The starting design is a 94-residue minibinder modelled against protein ecm33 from Aspergillus fumigatus.

Starting binder: GKRLKKGVTSKEVEEYVEKYLEKKGVERGQFFEDLVDAFVFEIFQFHPGSDVEEKKERLLVQLKSIPGWKKYEKELLELWDLAVEEFVEDSDDD

Target: ANCGKTDETITISSQSDADGYSSCSTIKGTIEIDEHLSGAITFNNVKQIDGTLSCTGGANISSIAAPMLNSIADTFKLDGLTTLTTLSFPSLTSVGSIQWTALPQLQSLDFTKGVNEAGDVTITNTGLANLNGISLNTVGKFDITENTQLKSININNLKNATGLINFAGNLNSLEVELPNLSSGTNMTFRNVSAVSVPSLHNLTGQLGFWGDTFKSFSAPNLTETGDLVFNSNSKLTNISMPALETVNGGFLITRNDELSSIDLPSLKVVTGAVDFSGKFDEVSMPKLENVKGQFNLQSTGNFSCDTFDKAHNDKVIRGTYKCKAAEPNPTTKDGSSGTTTSSGSSASASKSN

Computed backbone of the complex, before any changes:
């Protein structure tokens, strides 16, 4: 039987078409499941796809299964399978990349062995409640967005990421646990209710938190990151990064109205701007040695600017400098509101204070 | 290197970005505000000696974290070039 070849597209329009490949332990090329297929499709006896498994459309496909498949060399792409409820790949351990979009009825994965090798993972607009079955040791991009039922992510084995780790637009109670992640590039968290990164030691890029609802953030082993952003985290009361020494970029803390203190005991260097504004009544950076960008520190809180005035006079703070304690209308370094308590009838009301 | 032009305010950058996004049909809402925040943040990271391409790469990280950004990728990259031209100048430390 013909088992395909590189750059060939094999169209599967029926179970009979799939059965025609049951003598192939390896299929080469792209397997395209036809969008007009309905019901269940099973790929029996295939152990390896040296290529891509793809379905775009397929609104009437309820189930895709491959009981013996252990690897997909390139992409596992599913897009727009709006009635899909079952993905059964119990032997699958390795996928070049995962690209799943618009799978609103898919609530869980039947991935018994679990995928422990994947390059990039993009999962958007699914009904998944968790990512059980995806147990990666390393990953490139890990981009998890708009999964409105996704309540928990725990990837115990993940130690390193070489691309963007992103969570945004998922269930507003999403909790993310990455207990053994030690290094990475960029990590961005939007609309997340808990983040656990106890082993995180360094990032070469950005670490950012926007619109999150966790009460505290702790990265006890983090020593270095690029841009560091805490913006509009409405319930955030505590930030703990006791080993943080270097921010290779901008450091922004703004519109976190429940954050009462900023204590950065080991911070030495910020290569971009420092921009702290809000309602905090205590700020301490006792080891600060070098801020290359602008420095803005404004709050309703009643703290002393003396140590920062001295740091500016001593050229520790090398850019433009502003420090305003007991300020009823604190602003970011460029005039936007530093708090979320403003209300008004215009798009600029929160930024005009 | 490059630096932020003297006297530029976040309100000026916000208004510039907002007008462009509205012109391109981006509806006001959380997505719109996240885009505006990303541009304002990165424009205000320019200090003397800054590299425009490095800042662009950092902006792209933030943009890629915002669901729906890819639909407007071309427009957002054009906006960066325009905003840099409008608000950023050569550094005296060059």
């Amino acid at each position: 039987a013909n088992c395909g070849k590189t750059d060939e597209t094999i169209t599967i329009s029926s179970q009979s078409d799939a059965d025609g490949y049951s003598s192939c332990s390896t299929i080469k090329g792209t397997i395209e499941i036809d969008e007009h297929l309905s019901g269940a499709i099973t790929f029996n006896n295939v152990k390896q796809i040296d290529g891509t498994l793809s379905c775009t459309g397929g609104a009437n496909i309820s189930s895709i299964a491959a009981p013996m498949l252990n690897s997909i060399a390139d992409t596992f792409k599913l897009d727009g399978l709006t009635t899909l409820t079952t993905l059964s790949f119990p032997s699958l351990t390795s996928v070049g990349s995962i690209q799943w979009t618009a799978l609103p009825q898919l609530q869980s994965l039947d991935f018994t062995k679990g995928v422990n090798e994947a390059g990039d993972v993009t999962i958007t607009n699914t009904g998944l409640a968790n990512l059980n079955g995806i147990s990666l040791n390393t990953v490139g991009k890990f981009d998890i967005t708009e999964n409105t039922q996704l309540k928990s992510i725990n990837i115990n084995n993940l130690k390193n990421a070489t691309g963007l780790i992103n969570f945004a637009g998922n269930l507003n109670s999403l909790e993310v646990e990455l207990p053994n992640l030690s290094s990475g590039t960029n990590m961005t968290f939007r609309n997340v209710s808990a983040v656990s990164v106890p082993s995180l030691h360094n990032l070469t890029g950005q670490l950012g938190f926007w619109g999150d609802t966790f009460k505290s953030f702790s990265a006890p082993n983090l020593t270095e990151t690029g841009d560091l952003v805490f913006n509009s985290n409405s319930k955030l009361t505590n930030i703990s990064m006791p080993a943080l020494e270097t921010v290779n970029g901008g450091f922004l803390i703004t519109r976190n109205d429940e954050l009462s203190s900023i204590d950065l005991p080991s911070l030495k260097v910020v290569t971009g701007a420092v921009d702290f504004s809000g309602k905090f009544d205590e700020v301490s950076m006792p080891k600060l040695e070098n801020v290359k960008g602008q420095f803005n520190l404004q709050s309703t809180g009643n703290f002393s600017c003396d140590t920062f005035d001295k740091a500016h006079n001593d050229k520790v703070i090398r850019g433009t400098y502003k420090c305003k304690a007991a300020e009823p209308n604190p602003t970011t370094k460029d005039g936007s509101s530093g708090t979320t308590t403003s209300s008004g009838s215009s798009a600029s009301a929160s930024k005009s204070n | 290197g490059k630096r932020l032009k003297k006297g530029v305010t976040s309100k000026e950058v916000e208004e510039y970005v907002e007008k462009y996004l509205e012109k391109k049909g981006v509806e006001r809402g959380q997505f719109f505000e996240d885009l505006v925040d990303a541009f304002v943040f990165e424009i205000f990271q320019f200090h003397p000696g800054s590299d425009v391409e490095e800042k662009k790469e950092r902006l792209l990280v933030q943009l890629k974290s915002i669901p729906g950004w890819k639909k407007y990728e071309k427009e957002l990259l054009e906006l960066w070039d325009l905003a840099v031209e409008e608000f950023v100048e050569d550094s005296d430390d060059d």

All structures and outcomes here come from comparing predicted complexes, and none is measured.

The binder lays its second and third helices across the target's strands and loops. On helix 2, Asp34 forms a salt bridge with target Arg190, Phe41 rests on target Asp227, Val229 and Leu252, and Glu42 lies near Asp227. On helix 3, Arg58 pairs with that same aspartate, and Ser65 hydrogen-bonds to target Asn166 and Arg190. Ser10, on helix 1, meets the target loop around Asp334. In what follows, residues numbered above 94 are the target's and the rest are the binder's. Each candidate is compared with its parent, the best design so far.

The first candidate carries R58M, which according to the prediction makes the binder worse at holding the target. Arg58 had a salt bridge to Asp227 and hydrogen bonds with Gln206 and Asn248. Methionine instead lies against Leu164, Asn186 and Gln206, and the binder sits differently. Nonpolar contact seems a poor replacement for the charge pair, and the parent stays.

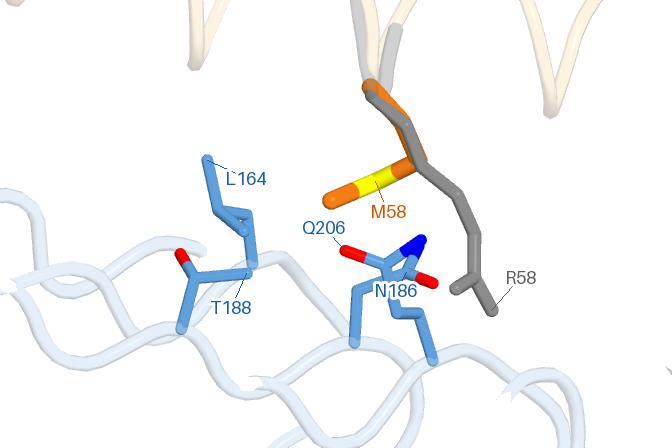
R58M near target Leu164, Asn186 and Gln206, with the old binder laid onto the new pose, the old side chain gray, the new one orange and target residues blue. Here and below, any dashes link polar atoms that lie close in one sampled model; the description keeps to bonds found in a majority of the models.

Following D34S/E42S/S65M, the modelled complex shows greatly impaired binding. The binder cannot be placed reliably, so its new contacts are unknown. Asp34 and Ser65 both engaged Arg190, and losing those polar partners may outweigh any relief from moving Glu42's charge away from Asp227. The substitutions cannot be judged separately, and all are dropped.

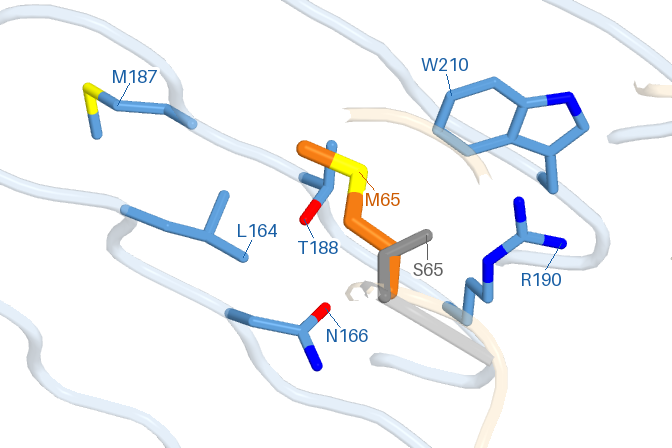
S65M laid onto the earlier design's pose, near target Asn166, Thr188, Arg190 and Trp210.

All told, the Q45R variant is predicted to bind more weakly. Gln45, on helix 2, only grazed the target loops around Gly250 and Ala273. Arginine reaches Asp275 for a salt bridge, but the binder shifts, Phe41 leaves Asp227, and Arg58 loses its hydrogen bond to the Asn248 backbone. The new charge pair apparently costs more than it returns, and it is not kept.

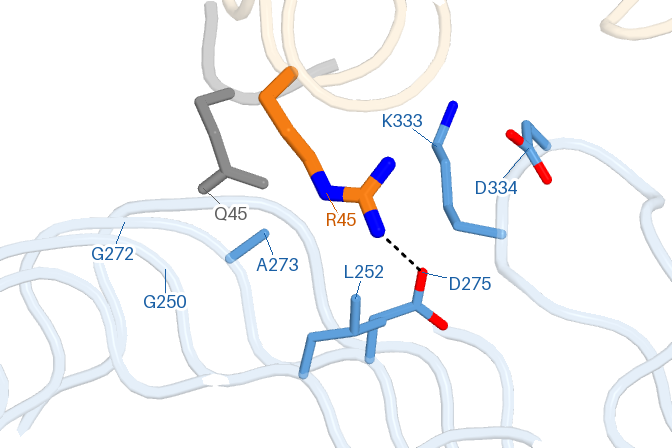
Q45R near target Gly250, Ala273 and Asp275.

Following F41S/V61W, computed binding is sharply reduced, and the pair is discarded. No dependable arrangement of the complex emerges. Serine removes the ring that covered Val229 and Leu252, while tryptophan adds bulk where Val61, on helix 3, fitted against Asn186 and Gln206. A cavity, crowding or both could be responsible.

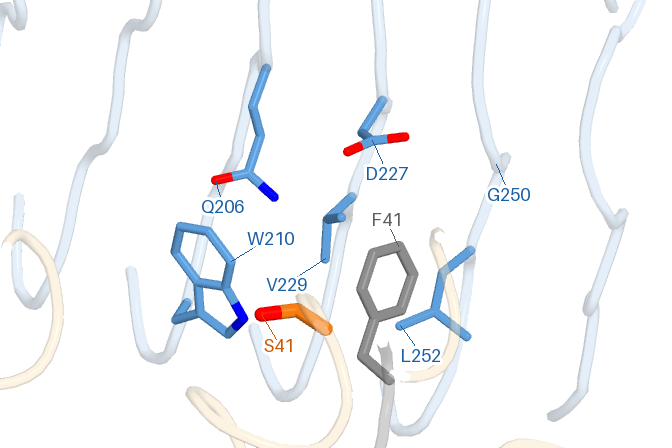
F41S near target Asp227, Val229 and Leu252.

According to the prediction, F44V makes the binder no better or worse at holding the target. At this helix 2 position, valine preserves both the backbone hydrogen bond to Lys333 and the contact with Asp334. The aromatic ring therefore looks dispensable, but with nothing gained the parent stands.

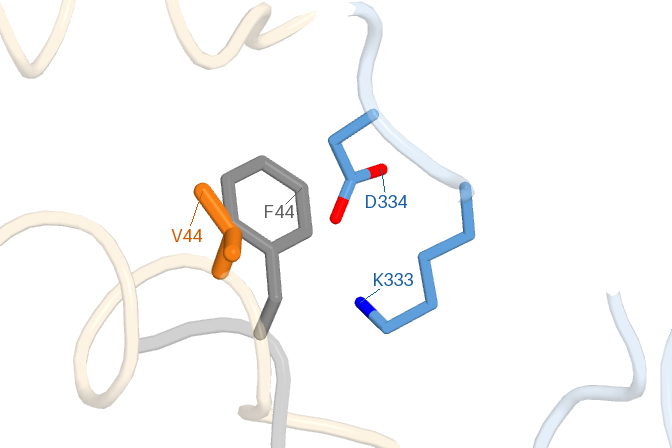
F44V beside target Lys333 and Asp334.

Following Q45N, the complex shows improved predicted binding. Asparagine is one methylene shorter than glutamine, and its amide turns a glancing approach into a hydrogen bond with the Ala273 backbone. Elsewhere, Asp37 gains a salt bridge with Arg255, Phe41 reaches Gly250, and Ser10 bonds to the Gly335 backbone. Set beside the arginine result, this suggests that these glycine-rich target loops suit a short polar group. This candidate becomes the parent.

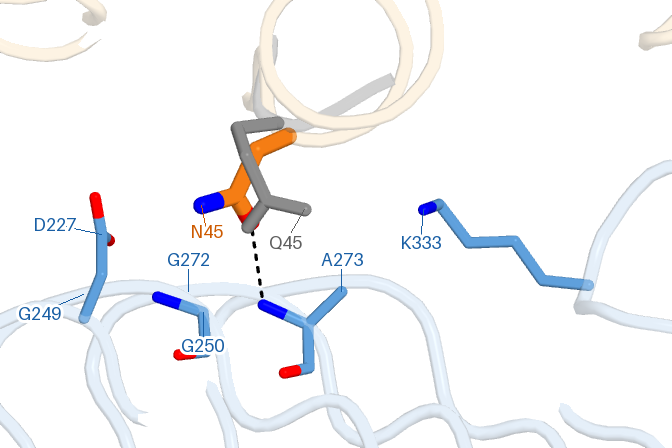
Q45N among target Gly249, Gly250, Gly272 and Ala273.

The E12D/H47V variant is expected to bind more strongly. In the loop after helix 2, His47 hydrogen-bonded to the Thr271 backbone, whereas valine settles against Gly272 and Gly293. Glycines leave the backbone exposed, so a compact nonpolar group can come close. Position 12, on helix 1, has no lasting contact in either form, which makes Val47 the likelier contributor without proving it. Both substitutions are carried forward, although the Asp37–Arg255 bridge and Ser10's packing against Asp334 are lost.

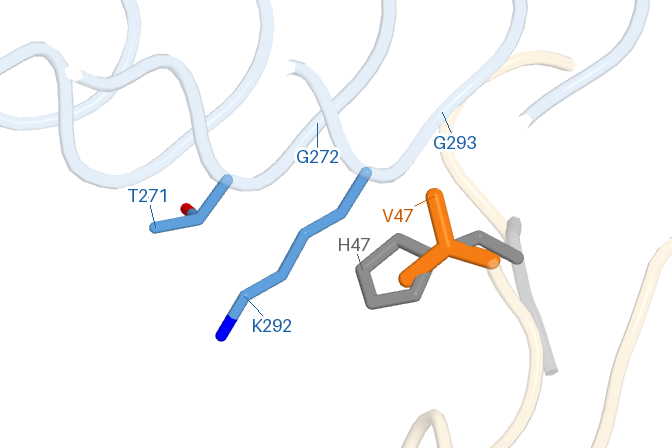
H47V near target Thr271, Gly272 and Gly293.

Following K11E/E22K, modelled binding is essentially unaltered. Both charge reversals are on helix 1, where neither original residue held the target. Glu11 just brushes Asp334, and Lys22 finds no partner. Small contact changes at Ser10, Arg58 and Gln62 bring no net benefit, so the parent is retained.

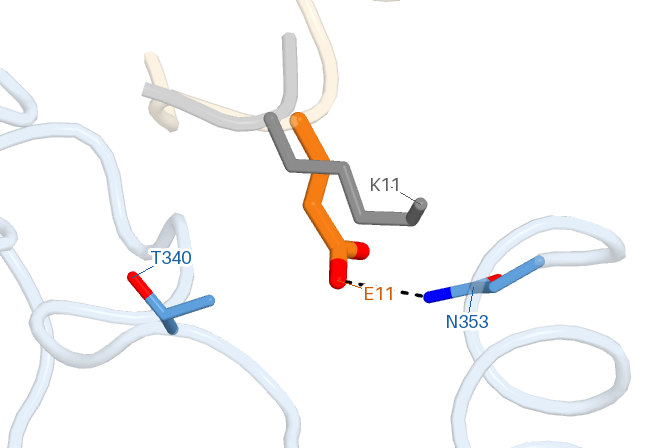
K11E with target Thr340 and Asn353.

According to the prediction, E42F/F44M/K55I makes the binder better at holding the target. Glu42 put a negative charge beside the negative Asp227, and phenylalanine packs there without that repulsion. Met44 touches Lys333, where the parent's Phe44 touched both Gln294 and Lys333. Position 55, on helix 3, remains out of steady contact. Asp37 now bonds to Asn231 and regains Arg255, while the Arg58–Asn248 and Gln62–Gln206 contacts lapse. Relief of repulsion is a plausible explanation, though no substitution is tested alone. All three pass into the new parent.

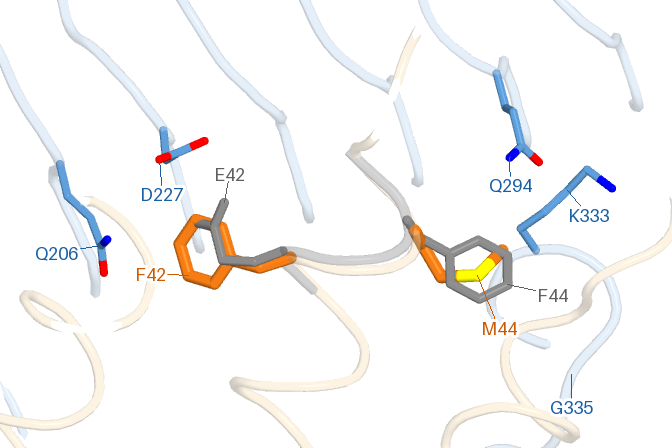
F44M and E42F near target Asp227, Gln294 and Lys333.

Following S10Q/R58H, the computed complex shows impaired binding. In this parent, Ser10 pairs backbone to backbone with Lys333. Glutamine gives up that pairing, though it still hydrogen-bonds there and spreads over Asp334 and Gly335. Histidine, shorter than arginine and mostly neutral, reduces the Asp227 salt bridge to a hydrogen bond. Asp37 and Met44 also lose their partners. Either substitution may contribute, and neither is kept.

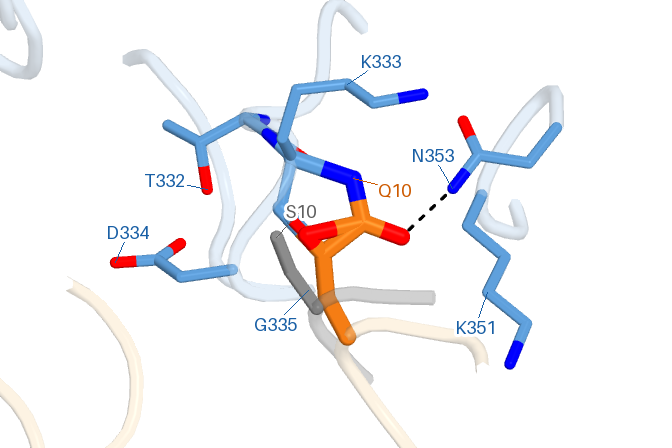
S10Q beside target Thr332, Lys333, Asp334 and Gly335.

All told, the P67F variant is predicted to bind much as its parent does. Pro67, in the loop after helix 3, lay on Thr145, Glu146 and Ala168. Phenylalanine exchanges Ala168 for Thr124, and Ser65's backbone hydrogen bond moves from Asn166 to Arg190. The larger side chain seems merely to trade contacts, so proline stays.

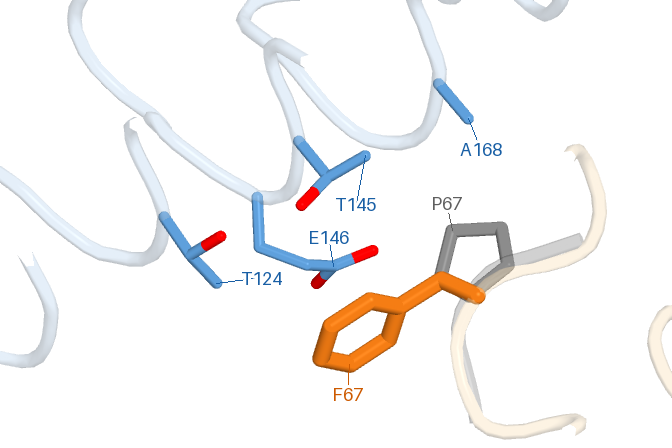
P67F near target Thr124, Thr145, Glu146 and Ala168.

Following R58A, predicted binding is reduced. Alanine scarcely reaches Asp227 and cannot form the salt bridge. The loss also spreads, as Asp37 parts from Arg255, Val47 from Gly272, and Val61 from Gln206. Together with the methionine and histidine candidates, this points to a need for a long, positively charged side chain here. Arg58 is retained.

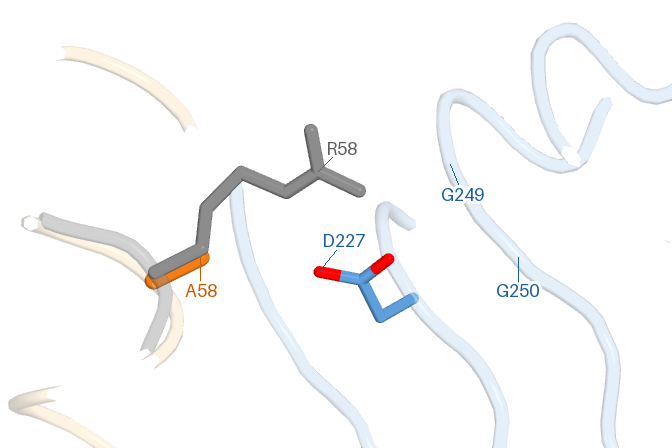
R58A near target Asp227, Gly249 and Gly250.

According to the prediction, S10N/E15G/S65D leaves the binder worse at holding the target. The new contacts do not readily explain this: Asn10 adds a hydrogen bond to Thr332, while Asp65 bonds to Thr188 and turns serine's hydrogen bond with Arg190 into a salt bridge. Met44 does lose Lys333. Gly15 has no steady target contact but may loosen helix 1, and burying Asp65's charge could be costly. The set is dropped.

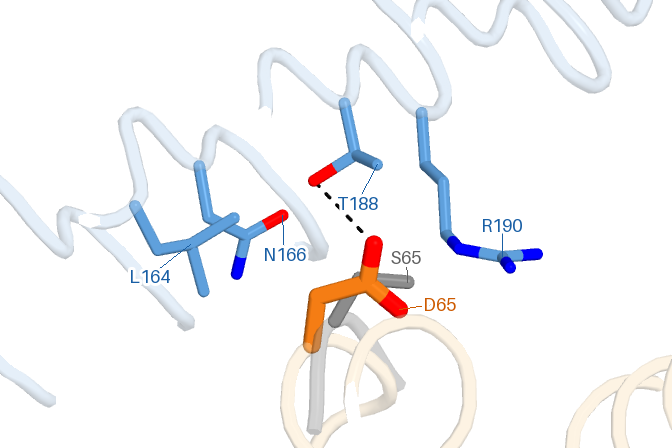
S65D near target Asn166, Thr188 and Arg190.

Following L4H/E15M, the modelled complex shows about the same binding. On the binder's first strand, Leu4 only skimmed Gln294, and histidine hydrogen-bonds to it. Position 15 stays unengaged. Ser65 gains a backbone bond to Arg190 as Met44 slips off Lys333. A new hydrogen bond often just replaces one to water, which may be the case here. The parent is unchanged.

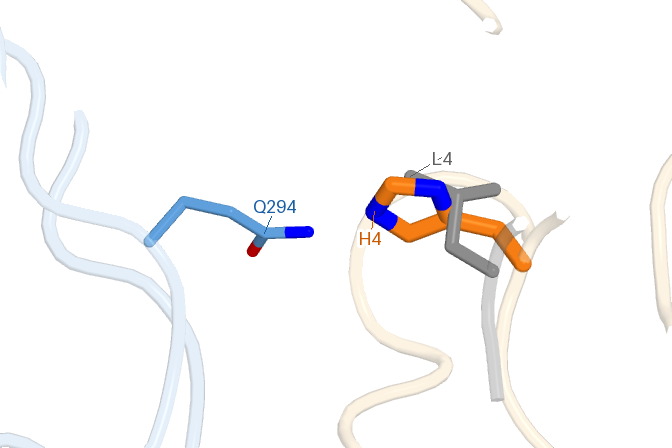
L4H beside target Gln294.

The K19H variant is expected to bind no differently. Neither lysine nor histidine makes a persistent contact from this helix 1 position, which fits the neutral result, and the substitution is not adopted.

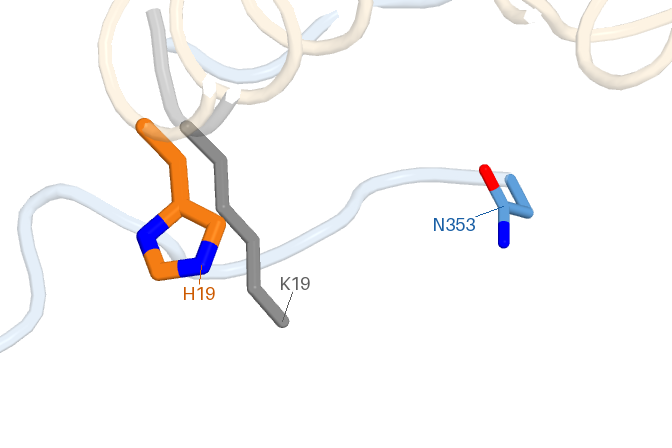
K19H with target Asn353.

The best design overall is E12D/E42F/F44M/Q45N/H47V/K55I. Its interface is modelled with confidence, and it is predicted to bind far better than the starting design.

Final binder: GKRLKKGVTSKDVEEYVEKYLEKKGVERGQFFEDLVDAFVFFIMNFVPGSDVEEIKERLLVQLKSIPGWKKYEKELLELWDLAVEEFVEDSDDD

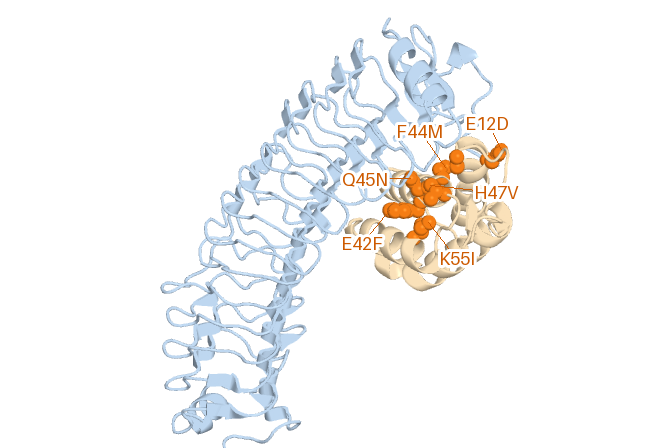
The whole final complex, with the target pale blue, the binder pale orange and the side chains that differ from the start as orange spheres.

The predictions favor a binder organized around target Asp227, with Arg58 supplying the opposite charge, Phe41 covering the adjacent Val229 and Leu252, and an uncharged packing residue such as Phe42 alongside. Against the target's glycine-rich loops they favor compact side chains: asparagine at 45 to bond with the backbone, and probably valine at 47. Polar partners complete the face, with Asp34 and Ser65 at Arg190, and Asp37 at Asn231 and Arg255. Val61 and Gln62 add packing from helix 3, and Ser10 holds the Lys333 loop. Binder positions 44 and 67 tolerate the size changes tried, and 11, 19 and 22 appear to matter little.

The predictions argue against removing the charge at 58 or placing a long, charged residue at 45. With less certainty, because the substitutions came in groups, they also discourage shrinking Phe41, enlarging Val61, replacing Ser10 or disturbing the partners of Arg190. Above all, they favor new contacts that fit the existing pose, since even an added salt bridge can accompany weaker predicted binding when the rest of the interface gives way.